# Editing an antibody Fv against a DUF1330 domain-containing protein

Target, a DUF1330 domain-containing protein from Actinomycetota: MEDNQVTCIAVGILREMKDEAVFSEYRAVAADAIAKHGGTILIPPSPPTVLDGEDAPAAVVILEFPDKESAEAWRNDPELASVHDQRNAGVHMDILAVGL

Starting Fv, numbered sequentially along each chain: VH: QVQLQQPGAELVKPGASVKLSCKASGYTSRHDRFHWVKQRPGRGLEWIGRILASFDIAKYNEKFKSKATLTVDKPSSTAYMQLSSLTSEDSAVYYCARIFFIDYKQYQYWGQGTTLTVSS VL: QAVVTQESALTTSPGETVTLTCRSSTGADLYFIDVNWVQEKPDHLFTGLIGGTSNRTPGVPARFSGSLIGDKAALTITGAQTEDEAIYFCALDDWGHYVFGGGTKLTVL

All structures and binding effects described here were computed, and none was measured.

## VH H31T/VL F32L

With VH H31T/VL F32L, predicted binding was much weaker than for the starting sequence. In CDR-H1, VH H31 had touched target E25 and V29 and hydrogen-bonded to Q86, whereas threonine reached only E25. In CDR-L1, leucine kept the backbone hydrogen bond to target R27 and the contact with P45, but lost L14, P47 and A59.

Neighbouring VL Y31 also let go of target M17 and E20, while VH R33 gained A28. The combined losses may explain the drop, but neither edit could be blamed individually.

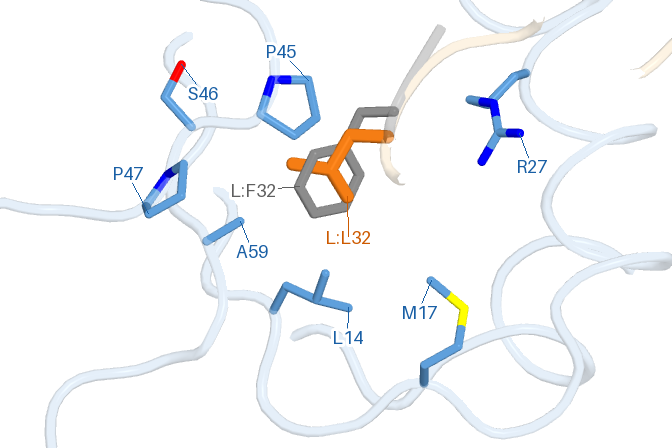
VL F32L near target L14, R27, P45, P47 and A59, with the old side chain gray, the new one orange and the target's residues blue. Throughout, dashed lines are the polar contacts of just the one model drawn; the text follows the consensus of the predictions, so the two can differ.

## VH F55H/F101M/Y104I/VL I33V

The predicted effect of VH F55H/F101M/Y104I/VL I33V was strongly negative, and the mutant could not be placed reliably on the target. In the parent sequence, VH F55 lay against target D32, A33 and L80. The CDR-H3 rings, VH F101 and Y104, covered the target helix between A21 and A28, while VL I33 only grazed R27. Changing three aromatic contacts at once may have disturbed the fit too much.

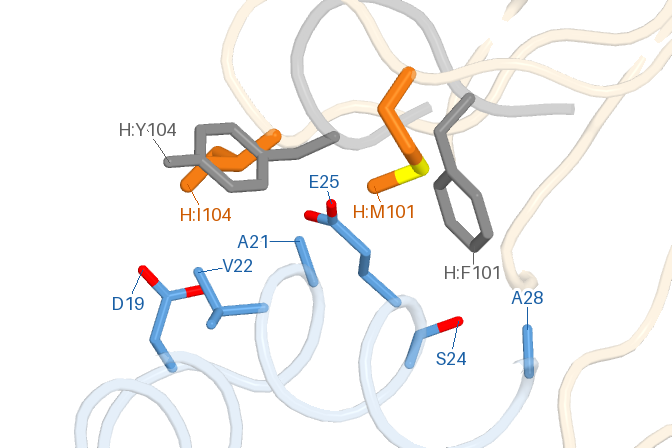
VH Y104I and F101M beside target A21, V22, S24, E25 and A28.

## VH I57L/VL F32I

VH I57L/VL F32I gave much weaker predicted binding and no trustworthy pose. VH I57, in CDR-H2, had rested on target D32, and VL F32 on the nonpolar patch around P45. Both replacements stayed hydrophobic, so shape was a likelier problem than polarity. Isoleucine, for instance, branches close to the backbone and cannot reach as far as phenylalanine.

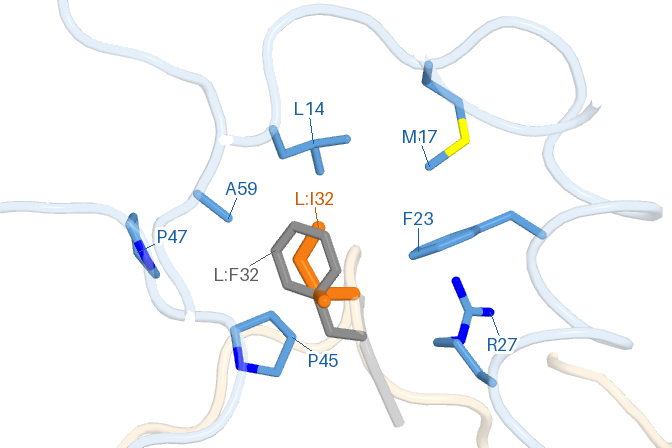
VL F32I with target L14, R27, P45, P47 and A59.

## VH Y104I/VL W95I

For VH Y104I/VL W95I, the predicted effect was again strongly negative, with the binding geometry left uncertain. VL W95, in CDR-L3, had the broadest footprint in the parent sequence, spanning target F23, Y26, R27 and A30 on the helix, I41 on a strand, and P44 and P45 in a loop. Isoleucine probably could not fill that space. The simultaneous removal of the VH Y104 ring from target A21, V22 and E25 may have contributed.

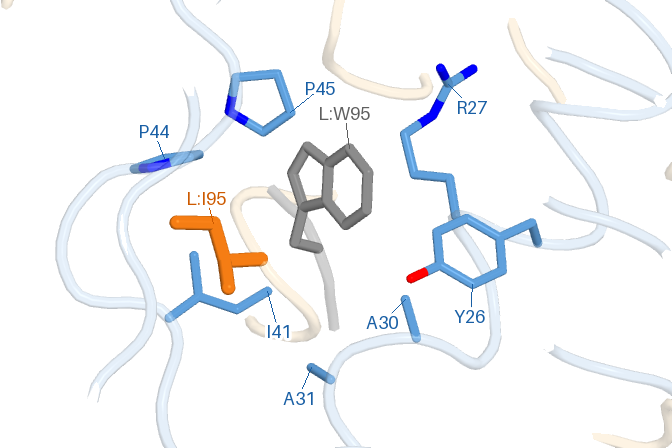
VL W95I overlaid on the parent sequence's pose, among target Y26, R27, A30, I41, P44 and P45.

## VH R50I/I57T

Predicted binding became far weaker with VH R50I/I57T, and no dependable complex emerged. Both CDR-H2 residues had met target D32, R50 through a salt bridge and I57 through packing. Isoleucine cannot pair with a carboxylate, so losing the charge was a plausible cause, although it was not tested alone.

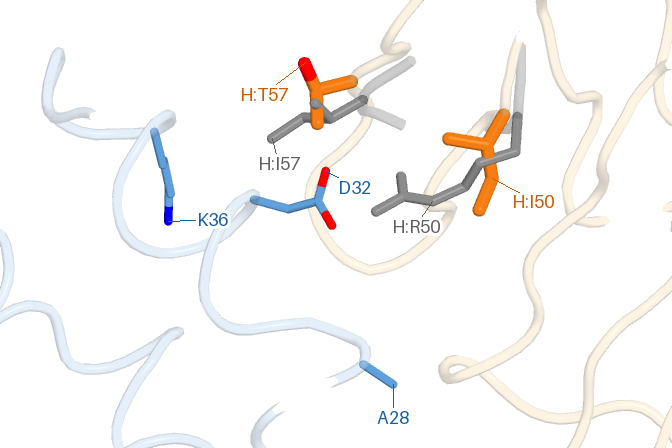
VH I57T and R50I superimposed on the parent sequence's pose, near target A28, D32 and K36.

## VH I57V/K59H/VL F32W/W95F

The mutant VH I57V/K59H/VL F32W/W95F had weaker predicted binding. VH V57 still touched target D32, and VH H59 turned a marginal contact into packing on A31 and a hydrogen bond to D32. VL W32 gained target M17 and F23 while losing P47. Elsewhere, VH R50 bonded to the target A28 backbone and VL D94 settled against P44.

The smaller ring of VL F95, however, no longer reached target F23, Y26 or P44. That loss may have outweighed the gains, consistent with this pocket preferring tryptophan.

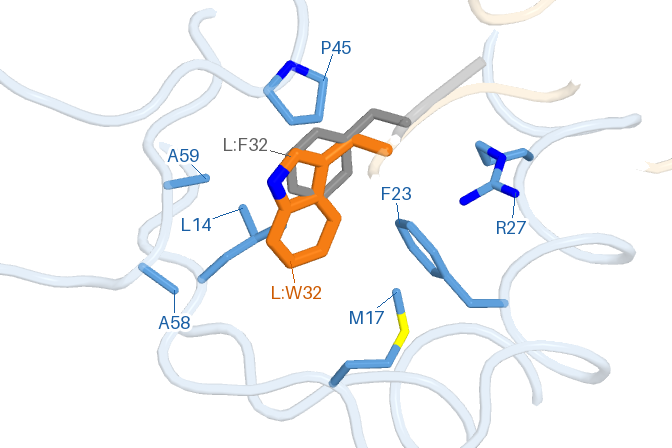
VL F32W alongside target L14, M17, F23, R27, P45 and A59.

## VL F32D/D34W

VL F32D/D34W had a large negative predicted effect and yielded no reliable pose. VL D34 had formed a hydrogen bond to target S24 and a salt bridge to R27. Tryptophan put a bulky ring at that polar spot, while aspartate at VL 32 put a charge where a ring had met nonpolar residues. Either mismatch could have been costly.

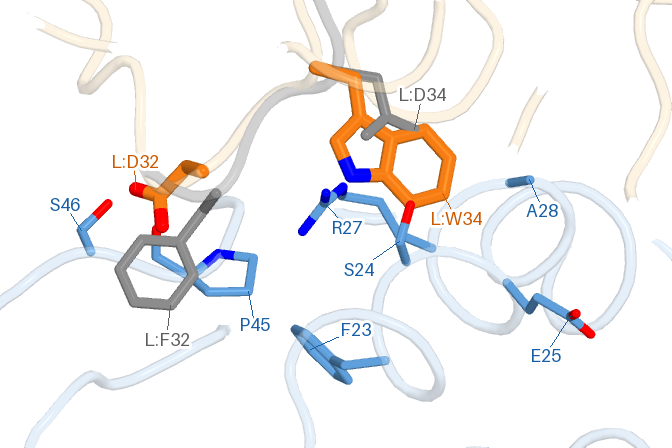
VL F32D and D34W laid over the parent sequence's pose, with target F23, S24, R27 and P45.

## VL F32E/D94E

With VL F32E/D94E, predicted binding was far weaker and the Fv's placement was uncertain. VL D94 had only brushed target P44, and glutamate preserved its charge. VL F32E was therefore the likelier culprit, since a carboxylate against target L14, P45 and A59 would shed water without gaining a polar partner from those side chains.

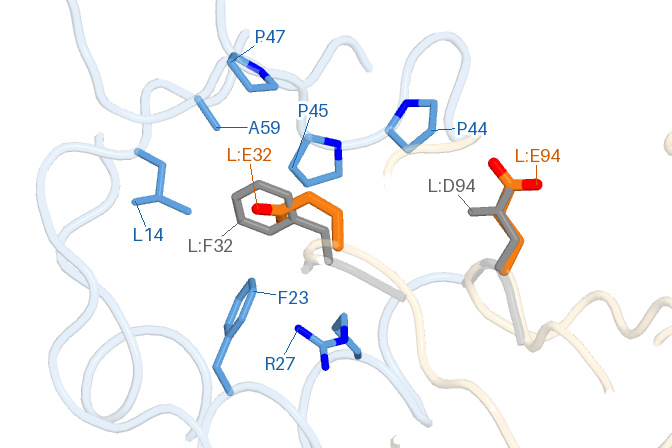
VL F32E and D94E near target L14, R27, P44, P45, P47 and A59.

## VL F32L/D34Y

The predicted effect of VL F32L/D34Y was strongly negative, again without a credible pose. Leucine kept VL 32 nonpolar, but tyrosine replaced the compact aspartate that had bonded to target S24 and R27. Together with the D34W mutant, this suggested that a large ring fits poorly at VL 34, though both mutants also changed VL 32.

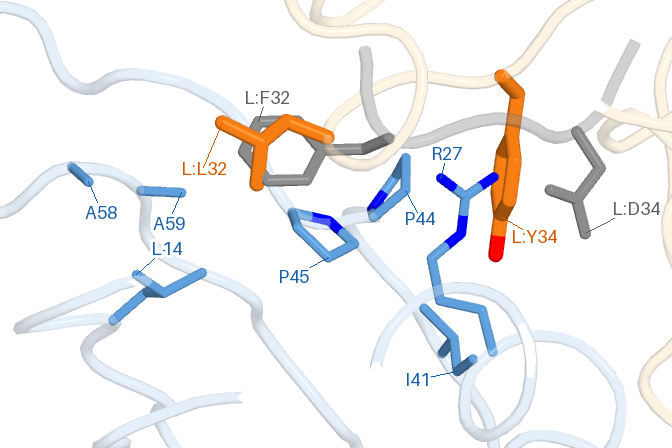
VL F32L and D34Y with target L14, R27, I41, P44, P45 and A59.

## VH R50N/F55Q/VL I33D/D34Q

VH R50N/F55Q/VL I33D/D34Q left predicted binding much weaker, and its contacts could not be assigned with confidence. The edits removed the binder's side of two salt bridges, VH R50 to target D32 and VL D34 to target R27. They also made two hydrophobic positions polar, including VH 55 beside target A33 and L80. The damage could have come from any of these changes.

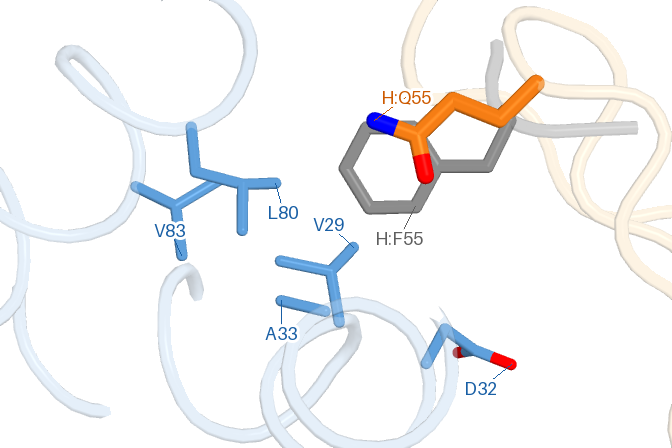
VH F55Q placed on the parent sequence's pose, beside target V29, D32, A33, L80 and V83.

## VH H31T/Y104H

Predicted binding was stronger with VH H31T/Y104H. Histidine at VH 104 kept the packing on target A21 and V22 and hydrogen-bonded to E25, which tyrosine had only leaned against. A small ring that can donate a hydrogen bond plausibly suits this mix of nonpolar and acidic surface.

VH T31 again touched only target E25, but this time VH R30 took over the hydrogen bond to Q86. Both edits were carried into the new parent sequence.

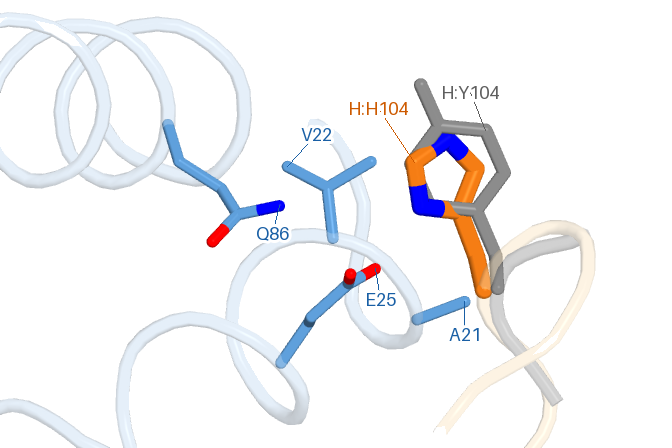
VH Y104H next to target A21, V22, E25 and Q86.

## VH R30F/F55L

VH R30F/F55L had a positive predicted effect. VH 30 traded its hydrogen bond to target Q86 for packing on V83. Leucine at VH 55 kept target D32 and L80, lost A33 and gained E79. Covering a hydrophobic valine may have been worth more than the polar bond, although the two edits were not separated. This mutant became the parent sequence.

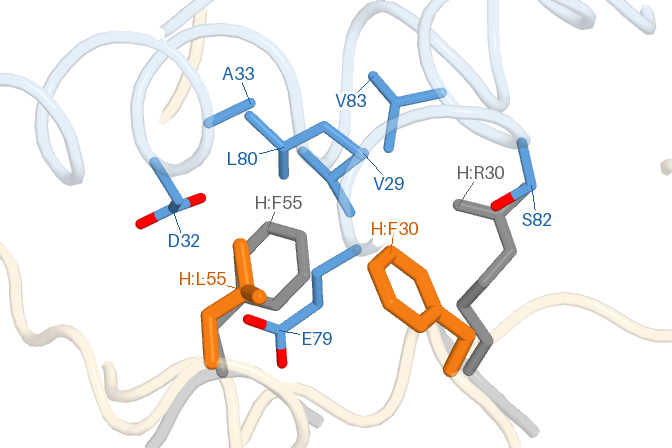
VH F55L and R30F with target V29, D32, A33, E79, L80 and V83.

## VH R33Q/VL F32L

For VH R33Q/VL F32L, predicted binding was essentially unchanged. VH R33 had scarcely reached target A28, whereas glutamine hydrogen-bonded to its backbone. VL L32 kept target P45 but gave up P47 and A59, and VL Y31 stopped packing on E20. The gain and losses may have cancelled, or each may have mattered little. Neither edit was kept.

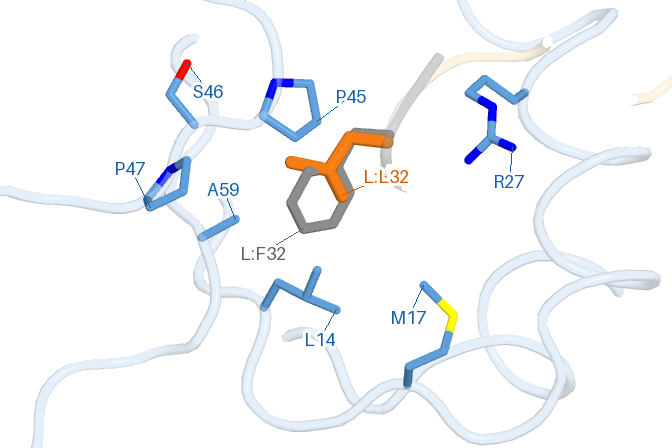
VL F32L near target L14, M17, R27, P45, P47 and A59.

## VH R33S/I57K

The predicted effect of VH R33S/I57K was about neutral, so the parent sequence stayed. Serine at VH 33 made no consistent contact, but arginine had contributed little there in this background. Lysine at VH 57 lay against target D32 and K36 as isoleucine had, perhaps using its aliphatic stem, and formed no salt bridge. VH L55 picked up target A33 without evident benefit.

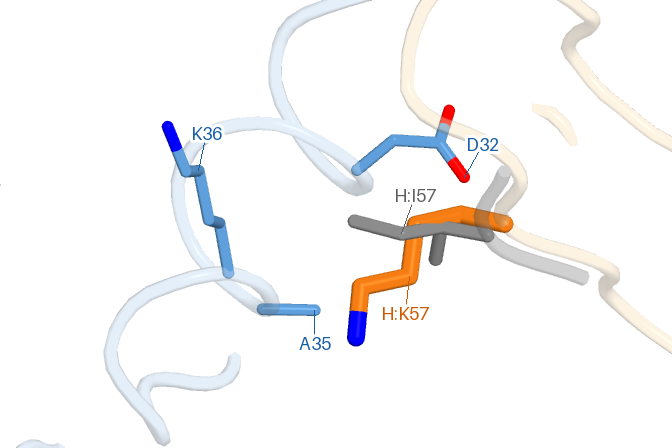
VH I57K beside target D32, A35 and K36.

## VL F32L/D34K

VL F32L/D34K weakened predicted binding. Lysine found a salt bridge with target E20, but lost the aspartate's bonds to S24 and R27 and merely lay against the like-charged arginine. VL L32 touched target P45 and made a backbone hydrogen bond to R27, without reaching P47 or A59.

VL Y31 also lost target E20, and VH R50 lost its bond to the A28 backbone. Since F32L had just appeared in a neutral mutant, the lysine was the more likely cause.

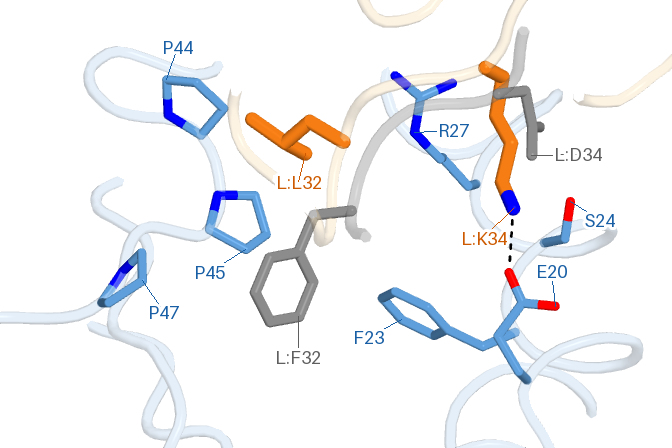
VL F32L and D34K among target E20, S24, R27, P45 and P47.

## VL Y31K/F32L

With VL Y31K/F32L, predicted binding stayed about the same. VL Y31 had packed against target M17 and E20 and hydrogen-bonded to E20, while lysine only skimmed R27. VL L32 again held P45 and the backbone bond to R27. Both CDR-L1 rings thus seemed dispensable in this background, despite their contacts. The parent sequence was retained.

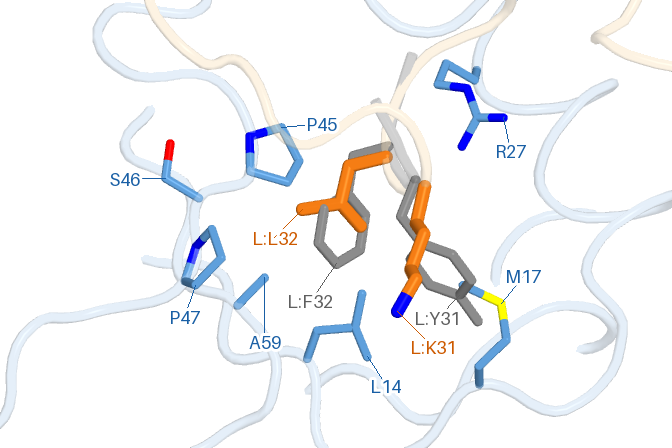
VL F32L with target L14, M17, R27, P45, P47 and A59.

## VH L52A/VL Y31K/F32L/D34N

The mutant VH L52A/VL Y31K/F32L/D34N showed stronger predicted binding. VL N34 gave up the salt bridge to target R27 but hydrogen-bonded to it, and also to both the side chain and backbone of S24. Asparagine is about the size of aspartate and can donate as well as accept hydrogen bonds. VL K31 made only glancing contacts, and VL L32 stayed on target P45.

In CDR-H2, VH A52 kept target D32 but released V29. VH R33 now packed on V29 and formed a salt bridge with D32, possibly using the vacated space. VH I57 gained target A35, while VH L55 lost E79 and L80 and VH R50 lost its bond to the A28 backbone.

Because VL Y31K/F32L alone had been neutral, the gain probably depended on VH L52A, VL D34N or both. All four edits entered the parent sequence.

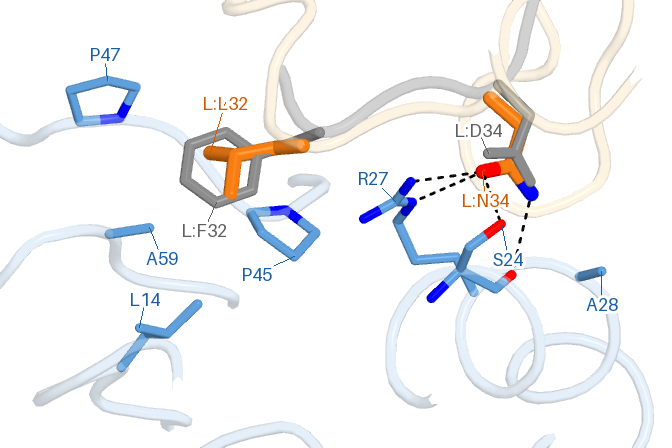
VL F32L and D34N near target S24, R27, A28, P45 and P47.

## VH R33Q/L55S/F101L/VL I33A

VH R33Q/L55S/F101L/VL I33A had a strongly negative predicted effect and was not kept. VH Q33 hydrogen-bonded to target D32 and the A28 backbone, but the salt bridge was gone. VH S55 left D32 and only brushed K36. VH L101 touched target E25 and V29, losing the ring's contacts with S24 and A28. VL A33 preserved its backbone bond to R27.

CDR-H1 changed too: VH F30 exchanged target V29 and V83 for E79, and VH T31 lost E25, while in CDR-H3, VH H104 gained Q86. VH R33Q had been tolerated earlier, but before the arginine had a salt bridge to lose. The drop may have reflected several weakened contacts along the helix.

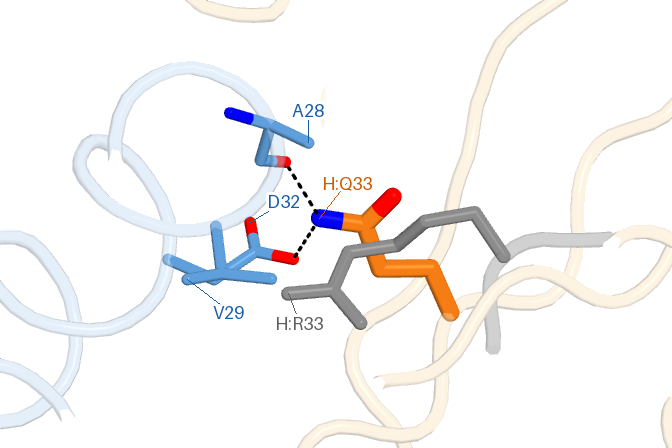
VH R33Q with target A28, V29 and D32.

## The resulting sequence and the target's preferences

The best design carried VH R30F/H31T/L52A/F55L/Y104H and VL Y31K/F32L/D34N. Its predicted binding was much stronger than that of the starting Fv, and its interface was modelled with confidence.

Final Fv: VH: QVQLQQPGAELVKPGASVKLSCKASGYTSFTDRFHWVKQRPGRGLEWIGRIAASLDIAKYNEKFKSKATLTVDKPSSTAYMQLSSLTSEDSAVYYCARIFFIDHKQYQYWGQGTTLTVSS VL: QAVVTQESALTTSPGETVTLTCRSSTGADLKLINVNWVQEKPDHLFTGLIGGTSNRTPGVPARFSGSLIGDKAALTITGAQTEDEAIYFCALDDWGHYVFGGGTKLTVL

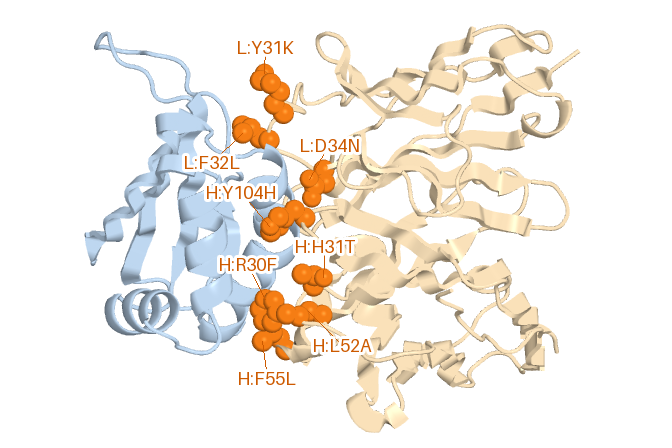
The whole final complex, with the target pale blue, the binder pale orange and side chains that differ from the start as orange spheres.

Every mutant combined edits, so preferences at single positions remain inferences. The predictions favor a binder that follows the target helix from A21 to K36 with two aromatic anchors: VL W95 between that helix, I41 and P45, and VH F101 over S24, E25 and A28. Every mutant that replaced either had weaker predicted binding.

Around these anchors, they favor matched polar partners. Target D32 paired with arginines at VH 50 and VH 33, the latter alongside a small residue at VH 52. Target E25 suited histidine at VH 104, and target S24 and R27 suited a compact residue at VL 34, asparagine or aspartate. Nonpolar side chains were favored at VH 30, over target V29 and V83, and at VH 55 and VL 32, where leucine could suffice. VL 31 and VH 57 each tolerated lysine.

The predictions argue against shrinking the anchors, removing VH R50, or placing isoleucine at VH 104, a polar residue at VH 55, an acid at VL 32, or a long or bulky side chain at VL 34.